# Fitting a nanobody to the mixed surface of LolB

A site that mixes hydrophobic and charged side chains poses a chemical problem: a binder has to cover the greasy groups without stripping water from charges that it cannot pair. The site studied here, on the outer-membrane lipoprotein LolB from Shewanella, had leucine, valine and isoleucine alongside aspartate, glutamate and lysine. All structures and binding effects described here were predicted by a model, and none was measured.

Target sequence: MNNLKRFTESIFSCIALSTLLFLGGCQTLPPADDLTPITVSHPDQAKAWELQGKLAIKTPEDKLSANLYWRHSEERDELTLTTMLGTTVLTLEATPNSAHLHIDGKDFKDNNAQDLLERVSGWSIPLADLPLWITGQIGSQDRVLSRDSKANPKQLINDQTPPSWVVEFLSWQLQSGAHIPHQLKLERGDLQLKLQINQWQALGKATIMIGEKP

Starting nanobody: EVQLLESGGGLVQAGDSLRLSCAASGRTDLILTMGWFRQAPGKEREFVAAIRFLGGKTYYADSVKGRFTISRDNAKNTVYLQMNSLKPEDTAIYYCAASERLGFGTISKLDFYDYWGQGTQVTVSS

Folding the sequences together gives this model.
């Protein structure tokens, strides 16, 4: 509680004098699709999902903490970072061939979300790999370095572009019927990202004649 | 095509306060970070303060922390450096700088900044 209050005060203090939009402006984004909640037995059965959680980005000289909302599907990603008071500080909308980043009342566009985020942040954040890692899945370019006593991955490494990404799965939980990480840490060089997944809801298309909803 | 215009420099006595301003013009839609650097005679340009436009987080060199405050007027694309309790070692040319990037882990480095002002002289006499 005290750490959340300190983070909120830091972010809120910085934002109070900024050009950010009204507090409620981005919190009401309508669904862009007809996806509805479903239950799955493994995260790879969810081609779409929503996530609420906390993101911390840390370097030796720098730290950013925010609430994260992420709606993911094969066609589209929508990410929103907000303060604890609900003020939006960043939104990213992406498809396979377009990306739109909104920060500080300014709009940045590119054909590729990874390139856009790298240009703006200076970091090669692995947007293509994150959907797998946050659900505890191992991509084709990943190597598992260790597992816990229940055979869950504990640490993996991705060497695709040096310096390598190292992912640690710190704890696990059950969400939408699937066993996924609760907390994970990603590191590359001096960059550290920590994610805490508070809610993960698998999404799918409703069937007309079947009551598959939980 | 971002232009930066510093103002507010001058000659003051130790213990005085001074406020620098930096107004950005041109393609201000590209700017995500602004900061201040300074260069004393015979020394290399050094980081003073910066503000990142994501969340408005501020950063300070240890030598000025607690005495200097960077702030921003978002409506005017202007940043300010309030300098209190000035010391003779604060004497320098102060440069405004701006970047098209957010500066995570790099906000204090010279090569992070894309645009620079011409500088304004601050002289603090004892």
């Amino acid at each position: 509680m005290n750490n959340l209050k300190r983070f909120t005060e830091s972010i809120f203090s910085c934002i109070a004098l900024s050009t950010l939009l009204f507090l409620g402006g981005c919190q009401t984004l309508p669904p862009a699709d007809d996806l509805t909640p479903i239950t799955v037995s493994h995260p790879d059965q969810a081609k779409a999902w929503e996530l609420q959680g906390k993101l911390a980005i840390k370097t030796p000289e720098d730290k950013l903490s925010a609430n994260l909302y992420w709606r993911h599907s094969e066609e589209r990603d929508e990410l929103t970072l907000t303060t604890m008071l609900g003020t939006t500080v960043l939104t990213l909308e992406a498809t396979p061939n377009s990306a739109h980043l909104h920060i500080d009342g300014k709009d940045f566009k590119d054909n590729n979300a990874q390139d856009l985020l790298e240009r703006v942040s200076g970091w090669s954040i692995p947007l293509a790999d994150l959907p797998l890692w946050i659900t505890g899945q191992i991509g084709s370019q990943d190597r598992v370095l260790s597992r816990d006593s229940k055979a869950n991955p504990k640490q993996l490494i991705n060497d695709q572009t040096p310096p390598s990404w190292v992912v640690e799965f710190l704890s696990w939980q059950l969400q939408s019927g699937a066993h996924i990480p609760h907390q994970l840490k990603l590191e590359r060089g001096d960059l550290q990202l920590k994610l805490q997944i508070n809610q993960w809801q698998a999404l799918g298309k409703a069937t007309i004649m079947i009551g598959e909803k939980p | 095509e971002v232009q930066l215009l510093e103002s507010g420099g001058g000659l003051v006595q130790a213990g005085d306060s001074l406020r620098l301003s930096c107004a950005a013009s041109g393609r201000t839609d590209l700017i995500l970070t602004m900061g201040w650097f300074r260069q004393a005679p015979g020394k290399e340009r050094e980081f003073v303060a910066a503000i990142r436009f994501l969340g408005g987080k501020t950063y300070y060199a240890d030598s000025v922390k607690g005495r200097f405050t960077i702030s921003r007027d978002n409506a005017k694309n202007t940043v300010y450096l309030q300098m209190n309790s000035l010391k003779p070692e604060d004497t320098a040319i102060y440069y405004c700088a701006a970047s098209e990037r957010l500066g995570f882990g790099t906000i204090s480095k010279l090569d992070f900044y894309d645009y620079w002002g011409q500088g304004t002289q601050v002289t603090v006499s004892s």

Residues are numbered sequentially along each chain, without an antibody numbering scheme, and belong to the binder unless marked as the target's. Each variant was made from, and compared with, the best design so far, called the reference.

## The starting interface

In CDR1, the backbones of T28 and I31 hydrogen-bonded to target K106, while L32 rested against target I103, F108 and V120. In CDR2, L54 covered target V89 and L90. In CDR3, L102 paired its backbone with that of target V120, and F104 lay against target L64 and W123. Salt bridges joined R52 to target D62 and framework R72 to target D104.

## CDR3 and CDR2 around target D62

According to the model, G103T/F104L/S108N likely diminished binding greatly. F104 had supplied an aromatic ring and a backbone hydrogen bond to target W123, whereas G103 and S108 only grazed target D62 and E61, respectively. The variant could not be placed reliably, so its contacts were unknown. Losing the ring or the flexible glycine may have mattered, but neither change was isolated.

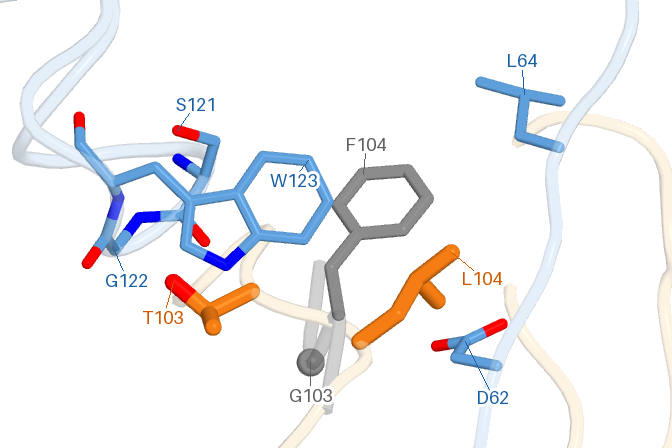
F104L and G103T, laid onto the reference pose near target D62, L64 and W123, with old side chains gray, new ones orange and target residues blue. These views use one predicted model apiece and draw its polar contacts as dashes; the text goes by what most predictions agree on, which may be fewer bonds.

Next to the reference, the L54D/K57F/R101P variant was predicted to bind far worse. No dependable complex emerged. Aspartate put a charge where L54 had met hydrophobic target V89 and L90, a plausible penalty. The variant also removed the packing of R101 against target R119 and V120 and the charge of K57 near target D62, so the blame could not be assigned.

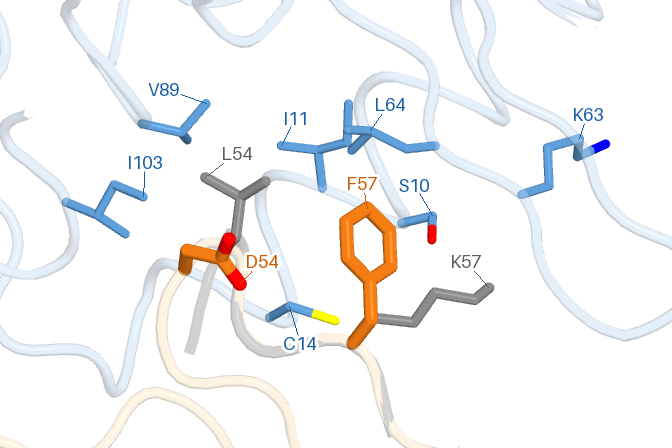
L54D and K57F, laid onto the reference pose near target K63, L64, V89 and I103.

For the T106S variant, the computed strength of binding shrank sharply. T106 had made no lasting contact with the target, yet removing its methyl group left the binding geometry uncertain. The contacts did not explain this result.

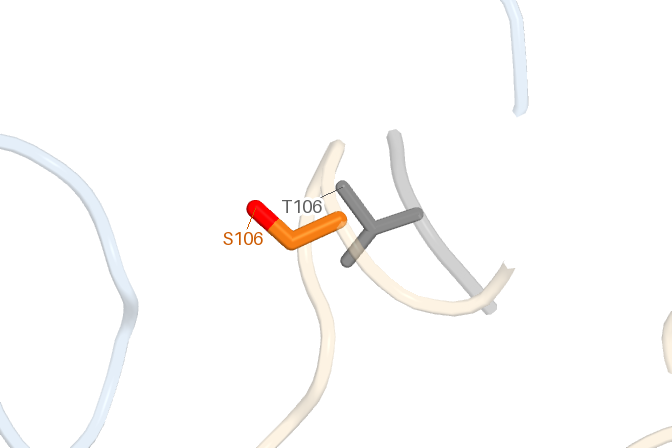
T106S, with no target residue close enough to be drawn.

With G105P swapped in, the nanobody ended up a much weaker binder in the prediction. The backbone of G105 had hydrogen-bonded to target D62, and the variant had no trustworthy placement. Proline lacks an amide hydrogen and restricts the backbone, and either property may have been costly in this sequence context.

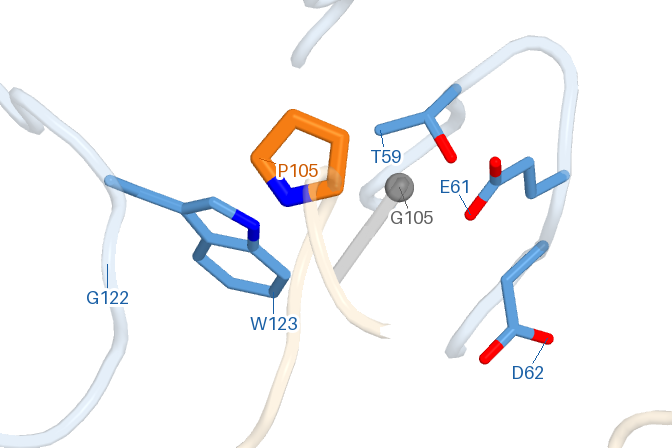
G105P beside target T59, E61, D62 and W123.

Next came F53W, and predicted affinity worsened greatly. F53, in CDR2, had leaned on target D104. The larger indole may not have fitted there, although the model gave no reliable complex in which to check this.

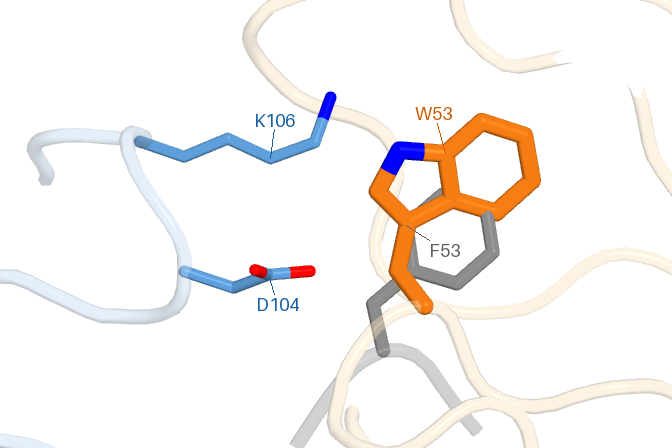
F53W beside target D104 and K106.

## Across the CDR loops

The model indicated that D29E/L32V/L54D/G105Y likely reduced binding by a large margin. The variant's position on LolB was unresolved. D29 had only brushed target K106 and F108, but the other mutations shortened the hydrophobic L32, again charged position 54, and put a bulky ring on the glycine beside target D62. Any of these could have contributed.

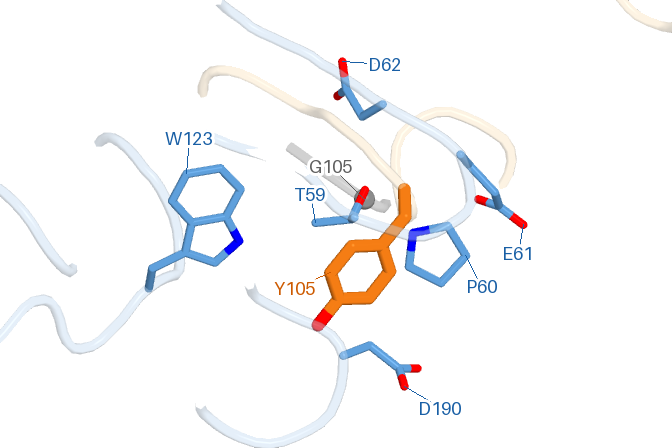
G105Y, laid onto the reference pose near target T59, E61, D62 and D190.

Compared with the reference, F53Y/G105T/S108D was expected to bind far worse. It too lacked a credible docked arrangement. Aspartate at 108 may have been repelled by target E61, and a branched threonine at 105 may have disturbed the backbone bond to target D62. The effect of the new hydroxyl at 53, near target D104, could not be separated from these.

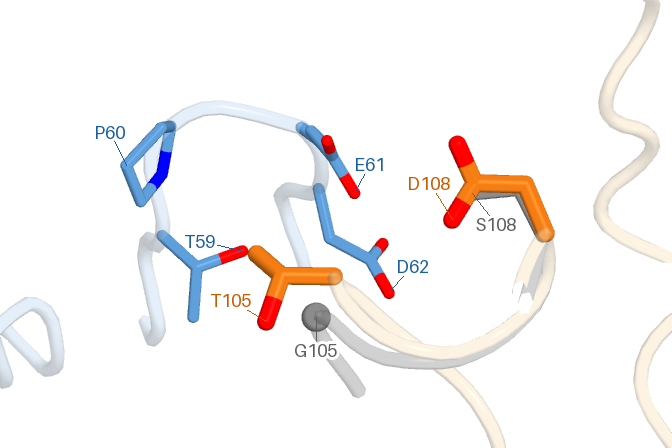
G105T and S108D, laid onto the reference pose near target T59, P60, E61 and D62.

## CDR2 and the target's strands

For R52I/L54F/G55R, the modelled strength of binding fell steeply. Isoleucine could not keep the salt bridge from R52 to target D62, phenylalanine changed the shape presented to target V89 and L90, and arginine added charge where G55 had made no steady contact. Without a reliable structure, these remained possible causes only.

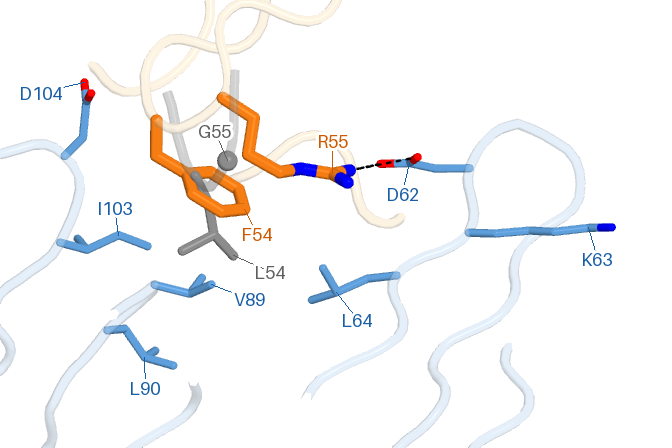
L54F and G55R near target D62, L64, V89 and L90.

Swapping in G55L alone made the nanobody a stronger predicted binder. Leucine reached target T83, which glycine had left uncovered. Elsewhere, F104 gained packing against target D62 and F53 lost its contact with target D104. The added nonpolar surface probably filled unused space beside the strands. This variant became the reference.

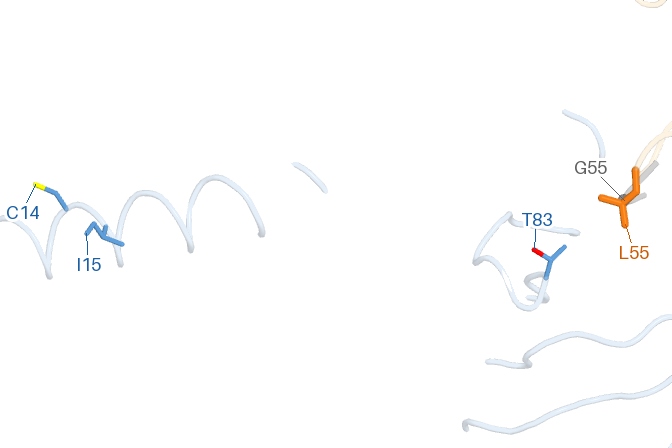
G55L with target C14, I15 and T83.

## The target's edge from T59 to L64

The next variant was Y59L/G105P/T106S, and its computed affinity worsened. Both Y59 and the G105 backbone lost their hydrogen bonds to target D62. In exchange, L59 rested on target E61, which P105 and S106 only skimmed. F53 regained target D104 and K57 bonded to the backbone of target K63, but these apparently did not repay the losses. The mutations were not kept.

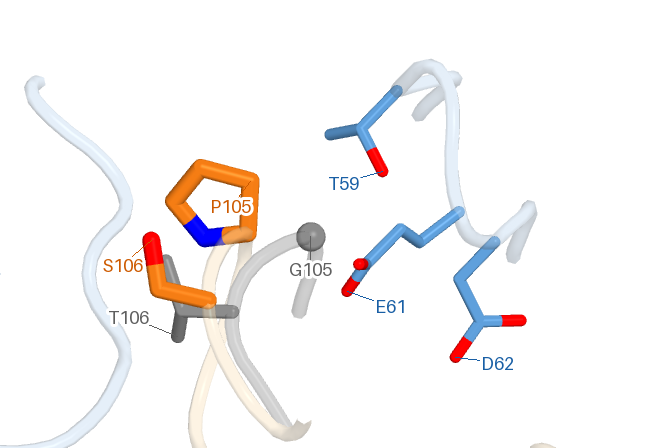
G105P and T106S near target T59, E61 and D62.

By the model's account, K57S/Y59L/G105P/T106S likely enhanced binding. S57 gave up the salt bridge that K57 made with target D62 in the reference, and L59 again traded a hydrogen bond for packing on target E61. This time P105 lay against target T59 and formed a backbone hydrogen bond with it, while S106 and the I107 backbone bonded to target E61. F53 picked up target D104, and L54 moved from target I103 to L90. L102 lost target I103, and F104 lost target D62.

Only K57S separated this variant from the previous one, so it made the difference in this background. Removing the long lysine may have let CDR3 settle against the target's edge, which would explain why a proline that had failed alone now found a place. All four mutations entered the reference.

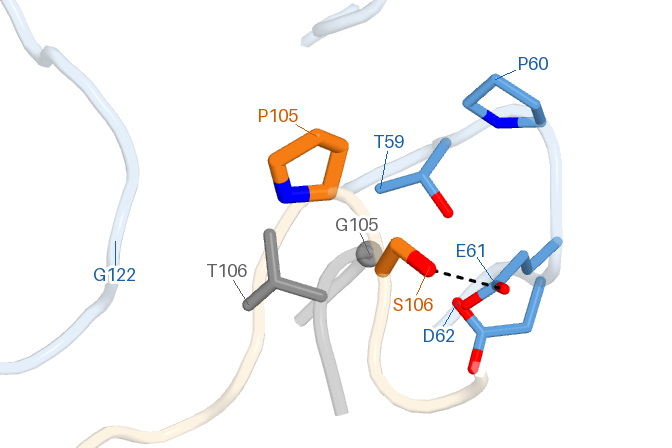
G105P and T106S near target T59, P60, E61, D62 and G122.

## The target's helix and neighbouring hydrophobic patch

Against this reference, L54M/L102V/G103S was predicted to bind far worse. The model could not settle on a complex. L102 had paired backbones with target V120 and rested on target S121, which G103 lightly touched. A β-branched valine followed by serine may have distorted that stretch, while methionine at 54 may have fitted target V89 and L90 less well.

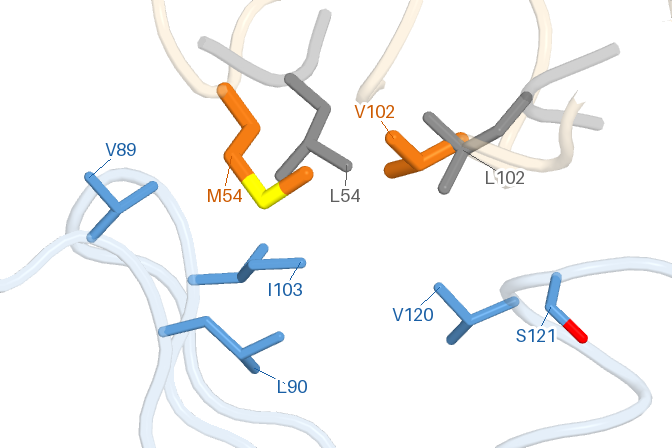
L54M and L102V with target V89, L90, I103, V120 and S121.

For R101V, in CDR3, the expected strength of binding shrank. Valine still lay against target V120, as arginine had, so the contacts did not account for the decline. Arginine's length or charge may have helped, and R101 stayed.

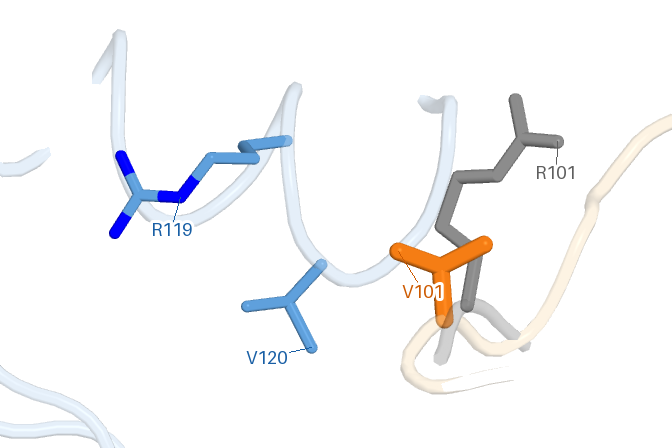
R101V beside target R119 and V120.

With G56D/D111S/F112R swapped in, the design ended up a stronger binder in the model. None of these positions, in CDR2 and CDR3, had held a steady contact, and afterwards only R112 grazed target G122. Elsewhere, L32 gained target V120, L54 gained target L64 and I103, and R72 no longer sat near the like charge of target K106. The benefit was probably indirect and could not be credited to one mutation. All three were carried forward.

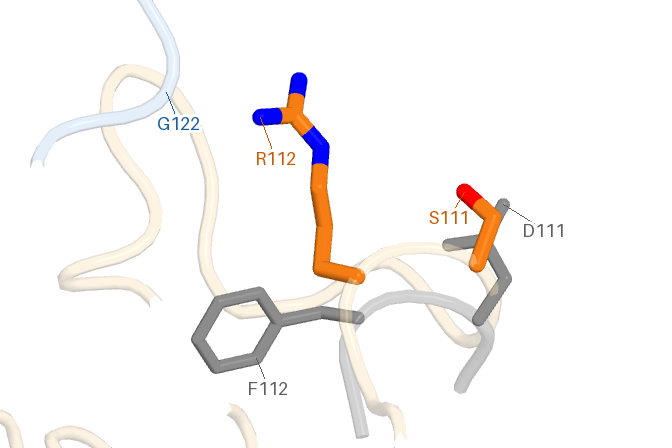
F112R and D111S with target G122.

With L54F/F104G/I107V, predicted affinity worsened greatly. F104 had nestled against target I57, L64 and L191 and paired backbones with target S121. Glycine kept only glancing contacts, although G103 took over the backbone bond. F54 retained most of leucine's partners but lost target L90, and V107 kept the backbone bond to target E61. S57 exchanged packing on target L64 for a hydrogen bond to target D62, L102 lost its packing on target V120, and P105 lost its bond to target T59. Removal of the F104 ring seemed the likeliest cause, though it was not tested alone.

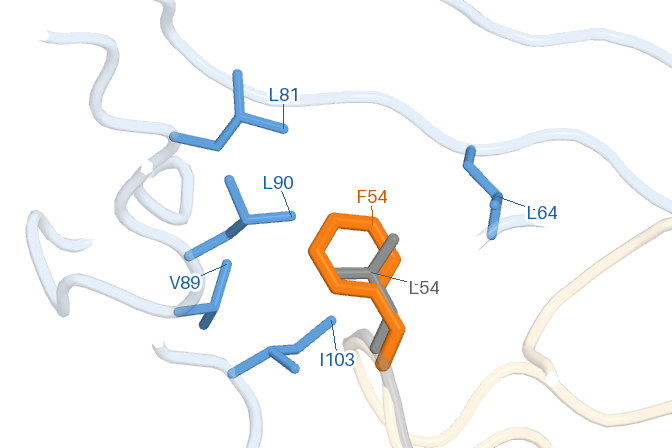
L54F among target L64, L81, V89, L90 and I103.

## What the site asked of a binder

The best design carried G55L/G56D/K57S/Y59L/G105P/T106S/D111S/F112R. It was predicted to bind far better than the start, with a confidently modelled interface.

Final sequence: EVQLLESGGGLVQAGDSLRLSCAASGRTDLILTMGWFRQAPGKEREFVAAIRFLLDSTLYADSVKGRFTISRDNAKNTVYLQMNSLKPEDTAIYYCAASERLGFPSISKLSRYDYWGQGTQVTVSS

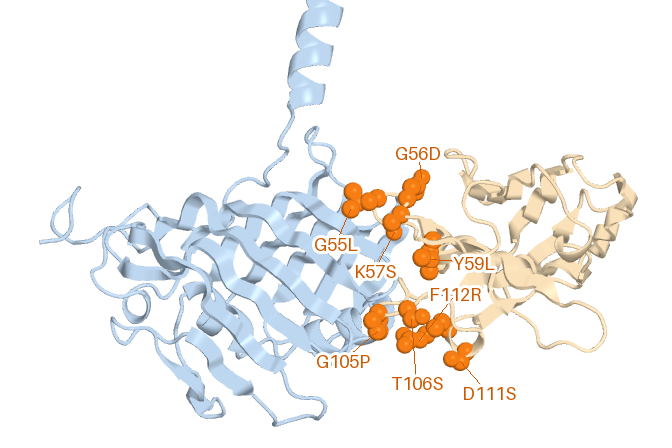
The whole final complex, with the target pale blue, the binder pale orange and side chains that differ from the start as orange spheres.

The predictions favored broad hydrophobic coverage. Leucines at 54 and 55 covered the patch around target L64 and V89, leucines at 32 and 102 met target I103 and V120, and the F104 ring lay against target I57, L64 and L191. Polar contacts surrounded these: R52 and R72 paired with target D62 and D104, the CDR1 backbone with target K106, and the CDR3 backbone with target V120 and S121. With a small serine at 57, the model also favored P105 against target T59, accompanied by L59, S106, the I107 backbone and S108 around target E61.

The predictions disfavored tryptophan at 53, valine at 101, and G105P or T106S alone in the starting design. Every variant that replaced L54 or F104 fared far worse, though always alongside other mutations, so keeping both was the cautious reading. Overall, the model favored preserving that hydrophobic core, extending it at position 55, and judging mutations along the target's acidic edge in combination.